Nanobody mutations against a Sphingomonas ANTAR domain-containing protein

Target, the ANTAR domain-containing protein: MTHYTQADLEMADRHIAEGECHIVQQEALITRLRMHALSTEEAEKLLALFNSTQTGHRAHRVAIAAALEADALSADSDEVAPRFRDDRAP

Starting nanobody (both chains are numbered sequentially): QVQLQESGGGLVQPGGSLRLSCAASGSDLSGYVTGWYRQAPGKQRELVAAINIGGGTVYADSVKGRFTISRDNAKNTVYLQMNSLKPEDTAVYYCTAYPAGSPNDYWGQGTQVTVSS

The two are predicted to dock like this:
Amino acid sequence: MTHYTQADLEMADRHIAEGECHIVQQEALITRLRMHALSTEEAEKLLALFNSTQTGHRAHRVAIAAALEADALSADSDEVAPRFRDDRAP
Amino acid sequence: QVQLQESGGGLVQPGGSLRLSCAASGSDLSGYVTGWYRQAPGKQRELVAAINIGGGTVYADSVKGRFTISRDNAKNTVYLQMNSLKPEDTAVYYCTAYPAGSPNDYWGQGTQVTVSS
Repeated sequence: MTHYTQADLEMADRHIAEGECHIVQQEALITRLRMHALSTEEAEKLLALFNSTQTGHRAHRVAIAAALEADALSADSDEVAPRFRDDRAP
Repeated sequence: QVQLQESGGGLVQPGGSLRLSCAASGSDLSGYVTGWYRQAPGKQRELVAAINIGGGTVYADSVKGRFTISRDNAKNTVYLQMNSLKPEDTAVYYCTAYPAGSPNDYWGQGTQVTVSS
């Protein structure tokens, strides 16, 4: 069903970058709470959710990148066969 | 930039129910952890619930079993079903998407929930 495009890859990269920011900010918050001897329990639960979400973003990017690479190889093989030697190296 | 609009707040008697909605525009929420915080007068803002795209959730202990967070990706909307409401749940409830650490806050304007006889 899903046909991936370069725009999907760019969106996945944005999500990963944003998720890294969320994690860094949440880790800084936890550090500040500990420095003031305040509870970190809620903040740590949310950090765990951010980490699990980031794992999902990275897996999604891997899937998109693999699909785009497979499409590019198929298009190269189909389109260029008569006039060039088949060169699949970058 | 995501823009968030909360709705569904109001006045309700103890034991009653409300459903809050948080509709997002400007960006798709599917890439974010989204959730609800609340702030009562004179108190610090506290986490109520959060949910990610995979359905993972976190709840504050004070609401666990009474509140349920959910999302409808087709509508780009997150819901908080609040049951068995208590006067202690009286607060302004804010929806948030946890975006990059921009100086611009990705909180909605808030919706008032008042639980009173």

All structures and binding outcomes here are computed, and none has been measured.

Round 1. The variant changing CDR3 proline 99 to isoleucine is predicted to bind far less tightly than the reference, meaning the best design so far, here the starting nanobody. Pro99 hydrogen-bonds through its backbone to target His22, while the variant cannot be placed reliably. Proline restricts backbone motion, so it may help shape this version of the loop.

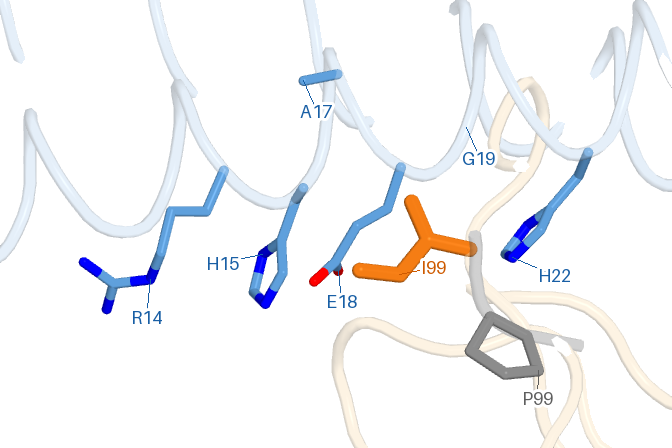
Proline 99 to isoleucine overlaid on the reference pose near target Glu18 and His22, with the old side chain gray, the new one orange and target residues blue. Each close-up shows one of several predicted models, with close polar atoms joined by dashes; the text goes by what most predictions agree on, which may be fewer bonds.

Round 2. If valine 33 to glycine (CDR1) and valine 58 to glutamate (CDR2) are introduced, predicted binding suffers badly. Val33 rests against target Leu49, Phe50 and Thr53, and Val58 against Lys45 and Leu49. No dependable pose remains. Both mutations take nonpolar surface away from Leu49, so either could be responsible.

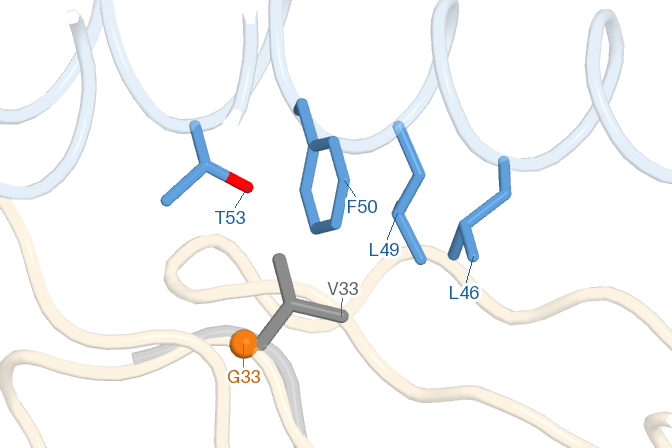
Valine 33 to glycine, overlaid near target Leu49, Phe50 and Thr53.

Round 3. With tyrosine 32 to asparagine (CDR1), alanine 50 to phenylalanine (CDR2), tyrosine 98 to isoleucine and alanine 100 to leucine (both CDR3), the modelled binder holds on far less tightly. In the reference, Tyr32 meets target Glu18, Ala50 grazes Leu46 and Leu49, Tyr98 covers His22, Leu46 and Phe50, and Ala100 meets Glu18 and Cys21. The new pose is uncertain, leaving lost rings and added bulk as possible causes.

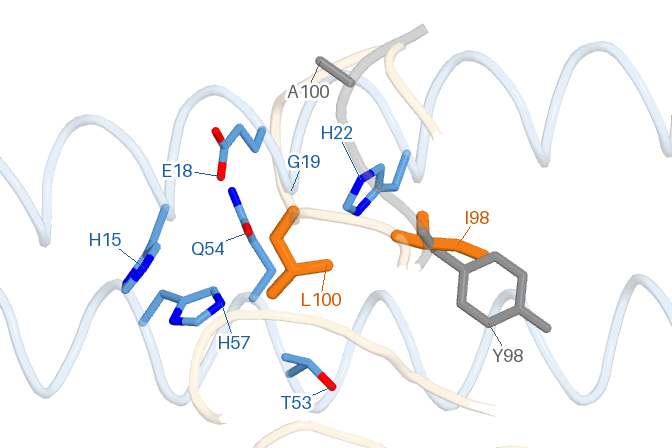
Tyrosine 98 to isoleucine and alanine 100 to leucine, overlaid near target Glu18 and His22.

Round 4. When serine 30 to phenylalanine (CDR1) and proline 99 to isoleucine are introduced, the predicted complex is weaker. Ser30 only brushes target His57, and again the variant has no trustworthy pose. The drop is smaller than with Ile99 alone, hinting that Phe30 compensates somewhat.

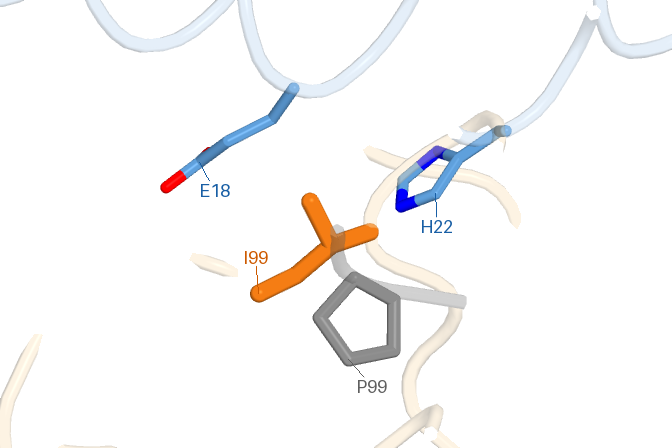
Proline 99 to isoleucine, overlaid near target Glu18 and His22.

Round 5. For aspartate 28 to glycine, serine 30 to phenylalanine, glycine 31 to valine (all CDR1) and aspartate 105 to proline (CDR3), computed affinity rises far above the reference. The binder shifts. Val31 keeps the backbone hydrogen bond to target His57 and adds packing on His15, Tyr32 gains both histidines, and the Gly101 backbone bonds to Glu18, although Val33 and Tyr98 give up some contact. Gly28, Phe30 and Pro105 make no lasting contact. Closer CDR1 packing may explain the gain, but no mutation is isolated. This becomes the reference.

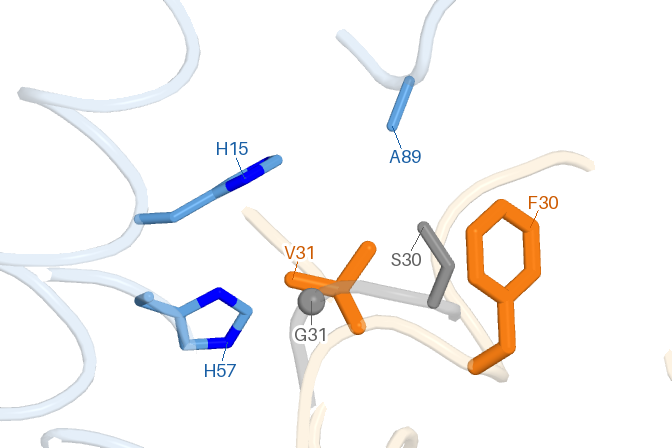
Glycine 31 to valine and serine 30 to phenylalanine, with target His15 and His57.

Round 6. The variant with asparagine 52 to leucine, isoleucine 53 to phenylalanine, valine 58 to arginine (all CDR2) and tyrosine 98 to isoleucine is expected to bind far less tightly. Asn52 hydrogen-bonds to target Ser52 and Thr53, which a leucine side chain cannot do, and Ile53 skims His57. Arg58 could bring positive charge near target Lys45, and the Tyr98 ring is gone too. Without a reliable pose, these remain suspects.

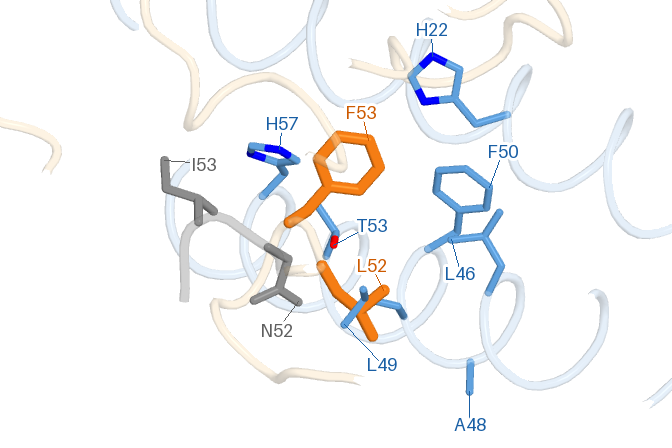
Asparagine 52 to leucine and isoleucine 53 to phenylalanine, overlaid near target Leu49, Thr53 and His57.

Round 7. If CDR3 serine 102 to leucine is introduced, predicted binding is impaired. Either side chain hardly reaches target His22, so the added hydrophobic surface finds little to cover. Elsewhere, Tyr32 loses a hydrogen bond to target Glu18, while it and Tyr98 gain packing. These mixed changes don't clearly explain the drop.

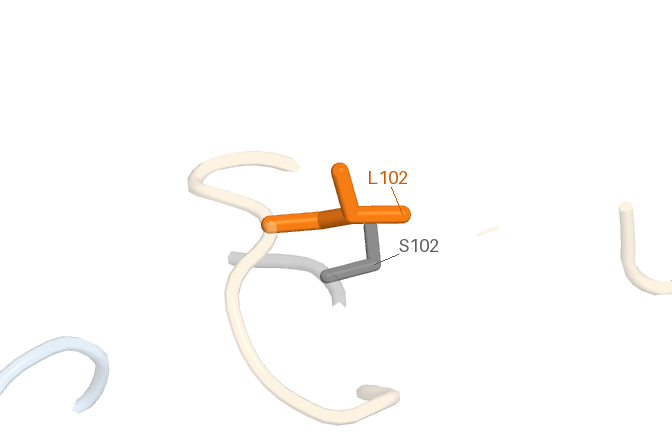
Serine 102 to leucine, with no target residue close enough to draw.

Round 8. With glycine 56 to arginine, valine 58 to proline (both CDR2), tyrosine 98 to tryptophan and glycine 101 to alanine (both CDR3), modelled binding is much weaker. Gly56 and Val58 sit by target Leu49, Tyr98 lies on His22 and Phe50, and Gly101 bonds to Glu18. No convincing pose emerges. Crowding or backbone strain is plausible, but tryptophan cannot be judged separately.

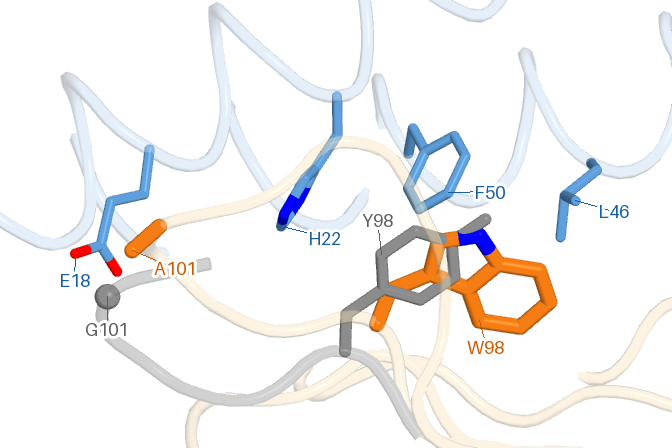
Tyrosine 98 to tryptophan and glycine 101 to alanine, overlaid near target Glu18, His22 and Phe50.

Round 9. When tyrosine 32 to phenylalanine and proline 99 to isoleucine are introduced, the predicted complex is tighter. Phe32 keeps the packing on target His15, Glu18, His22 and His57 without tyrosine's hydrogen bond to Glu18, suggesting that the ring matters more than the hydroxyl. Phe30 now reaches His15, while Val31 lets go of His15 and His57. Position 99 has no steady contact before or after, which may be why isoleucine is now tolerated. Both mutations enter the reference.

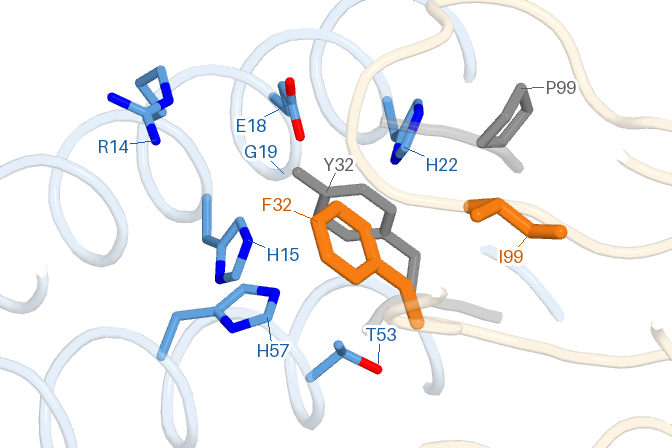
Tyrosine 32 to phenylalanine and proline 99 to isoleucine, with target His15, Glu18, His22 and His57.

Round 10. For tyrosine 98 to serine, computed affinity sinks far below the reference. Tyr98 spans target His22 and Phe50, whereas Ser98 reaches only His22. As this mutation comes alone, it is good evidence that the ring's reach to Phe50 matters.

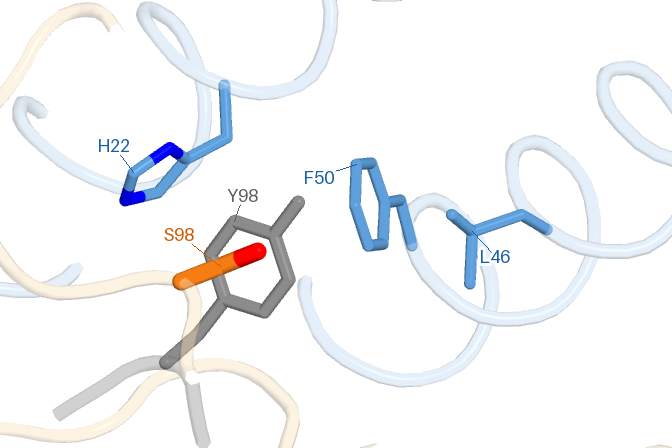
Tyrosine 98 to serine, with target His22, Leu46 and Phe50.

Round 11. The variant reverting phenylalanine 30 to serine and phenylalanine 32 to tyrosine is predicted to bind far less tightly. Ser30 trades packing on target His15 for hydrogen bonds to His15 and Glu18. Tyr32 leaves those residues for Gly19, Phe50 and Thr53, bonding to Gln54, and Gly101 loses Glu18. The new polar contacts apparently don't make up for the ring packing on His15.

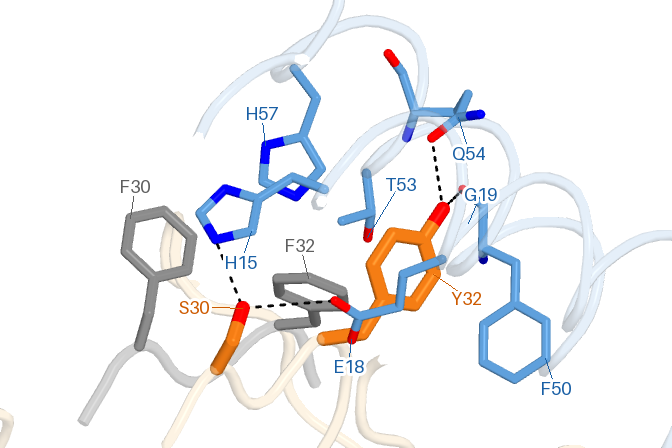
Phenylalanine 30 to serine and phenylalanine 32 to tyrosine, with target His15, Glu18, Phe50 and Gln54.

Round 12. If phenylalanine 32 to aspartate is introduced, predicted binding worsens. Asp32 touches target Thr53 and hydrogen-bonds to His57, but gives up His15, Glu18 and His22. A short carboxylate probably cannot replace the ring's broad surface, and its charge is a poor match for Glu18.

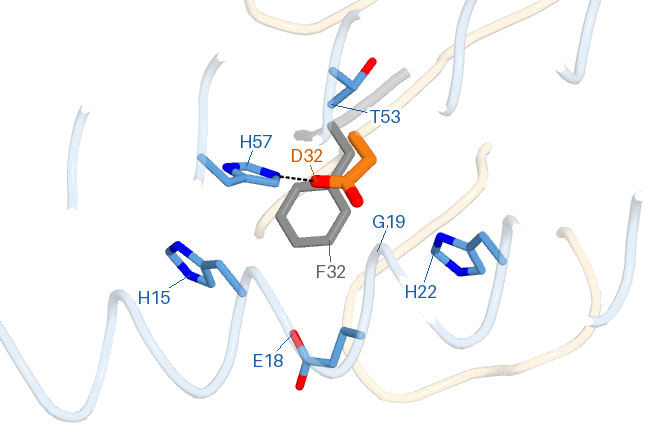
Phenylalanine 32 to aspartate, with target His15, Glu18, His22, Thr53 and His57.

Round 13. With glycine 56 to threonine and CDR3 proline 103 to glutamate, the modelled binder holds on about as tightly. Thr56 packs against target Leu49, which glycine only grazed, and Glu103 meets Cys21, where proline skimmed His22 and Gln25. These look like peripheral contacts, and neither mutation is kept.

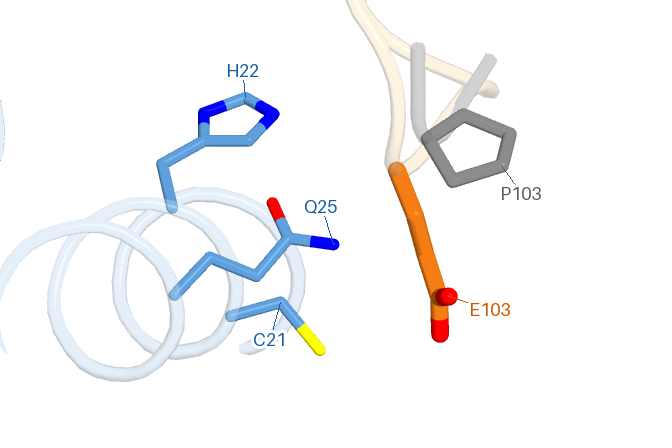
Proline 103 to glutamate, with target Cys21, His22 and Gln25.

Round 14. When valine 33 to isoleucine, alanine 50 to isoleucine, tyrosine 98 to glutamine and glycine 101 to serine are introduced, the predicted complex is weaker. The binder moves. Ile50 gains target Leu49, but Ile33 loses Phe50, Gln98 leaves His22 and Phe50 for His15 and His57, and Ser101 lacks the bond to Glu18. Phe32 also slides off Glu18 and His22. The new arrangement seems a poorer fit, with no single culprit.

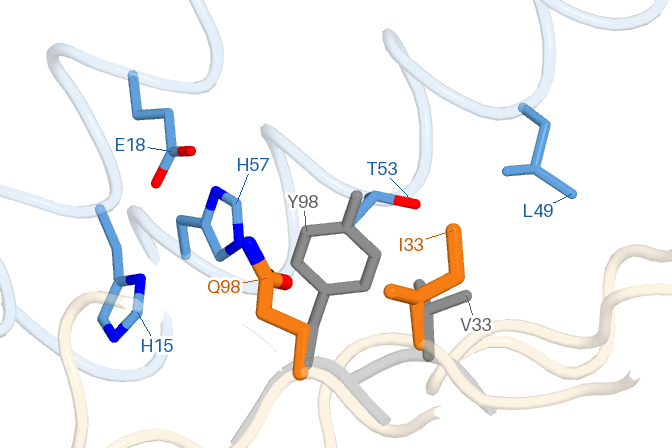
Tyrosine 98 to glutamine and valine 33 to isoleucine in the new pose, with target His15, Leu49 and His57.

Round 15. For alanine 100 to valine, computed affinity falls far below the reference. Ala100 lightly touches target His15 and Glu18, while Val100 presses against Glu18. Phe32 leaves His15 and picks up Gly19 and Phe50, so the branched side chain may be displacing a more valuable contact.

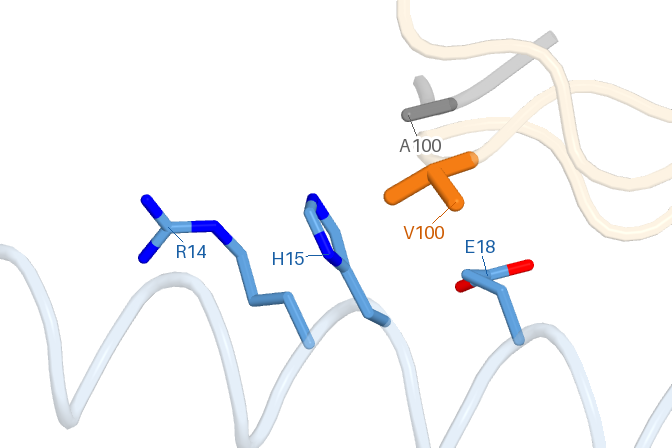
Alanine 100 to valine, with target Arg14, His15 and Glu18.

Round 16. The phenylalanine 30 to tyrosine variant is expected to bind more tightly. The ring stays on target His15 and now also packs against and hydrogen-bonds to His57. The hydroxyl likely helps by adding a polar contact without sacrificing packing. Tyr30 joins the reference.

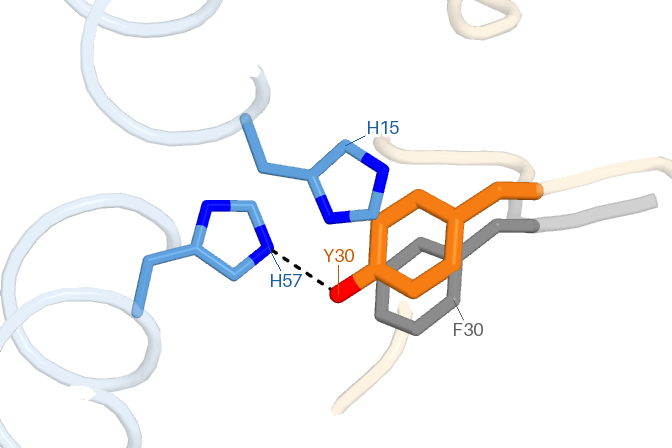
Phenylalanine 30 to tyrosine, with target His15 and His57.

Round 17. If tyrosine 30 to asparagine, asparagine 52 to arginine, CDR2 tyrosine 59 to lysine and serine 102 to proline are introduced, predicted binding drops sharply. Asn30 keeps target His15 but loses His57, and Arg52 hydrogen-bonds to Ser52 instead of Thr53. Lys59 retains the backbone bond to Lys45, and Pro102 stays marginal. Phe32 loses His15 and Glu18, and Gly101 loses Glu18, suggesting that disruption of this patch contributes.

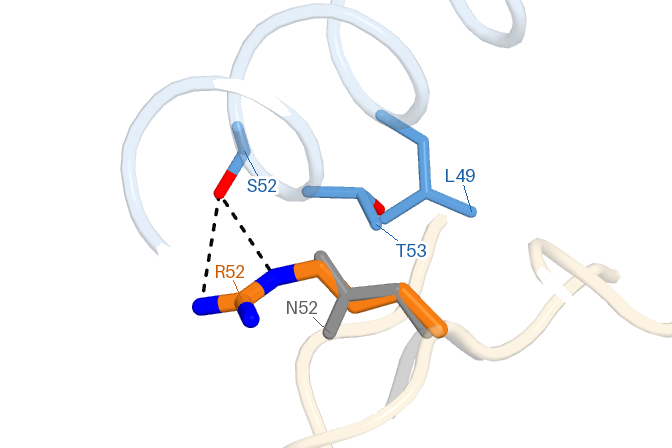
Asparagine 52 to arginine, with target Leu49, Ser52 and Thr53.

Round 18. With phenylalanine 32 to methionine, valine 33 to alanine, CDR2 isoleucine 51 to leucine and tyrosine 59 to arginine, modelled binding is far weaker. Met32 holds target His15 and His57 but not Glu18, His22 or Thr53, and Ala33 loses Leu49 and scarcely reaches Phe50. Positions 51 and 59 keep their light Leu49 contact and backbone bond to Lys45, respectively, so thinner CDR1 packing is the likeliest explanation.

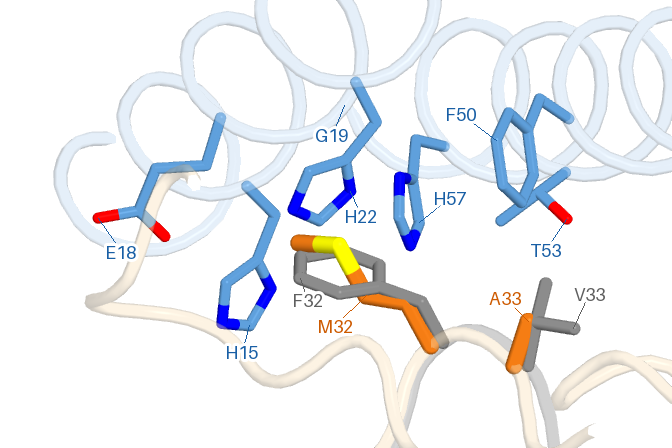
Phenylalanine 32 to methionine and valine 33 to alanine, with target Glu18, His22, Phe50 and Thr53.

The best design is the one from round 16, predicted to bind far better than the start. It carries Gly28, Tyr30, Val31, Phe32, Ile99 and Pro105.

Final sequence: QVQLQESGGGLVQPGGSLRLSCAASGSGLYVFVTGWYRQAPGKQRELVAAINIGGGTVYADSVKGRFTISRDNAKNTVYLQMNSLKPEDTAVYYCTAYIAGSPNPYWGQGTQVTVSS

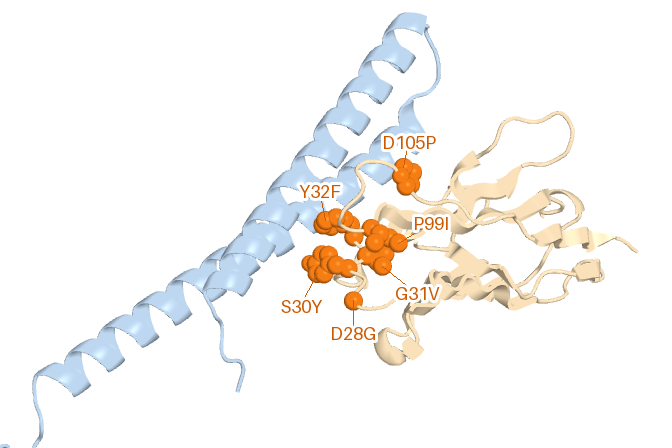
The final complex, with the target pale blue, the binder pale orange and the mutated side chains as orange spheres.

On this helical surface, the predictions favor well-placed aromatic rings: tyrosine at binder position 30 for target His15 and His57, phenylalanine at 32 across His15, Glu18, His22, Thr53 and His57, and tyrosine at 98 for His22 and Phe50. They also favor keeping nonpolar Val33 and Val58 on target Leu49 and polar Asn52 beside Thr53, though these are only changed in combinations. Binder Asp61 forms a salt bridge with target Lys45, and the backbones of Leu47, Tyr59 and Gly101 bond to target Glu42, Lys45 and Glu18, respectively.

The predictions argue against shrinking the rings, putting an acid at 32, or placing valine at 100 or leucine at 102. Ile99 is disfavored in the starting design and tolerated only after other mutations. Above all, they disfavor trading the aromatic packing for new hydrogen bonds.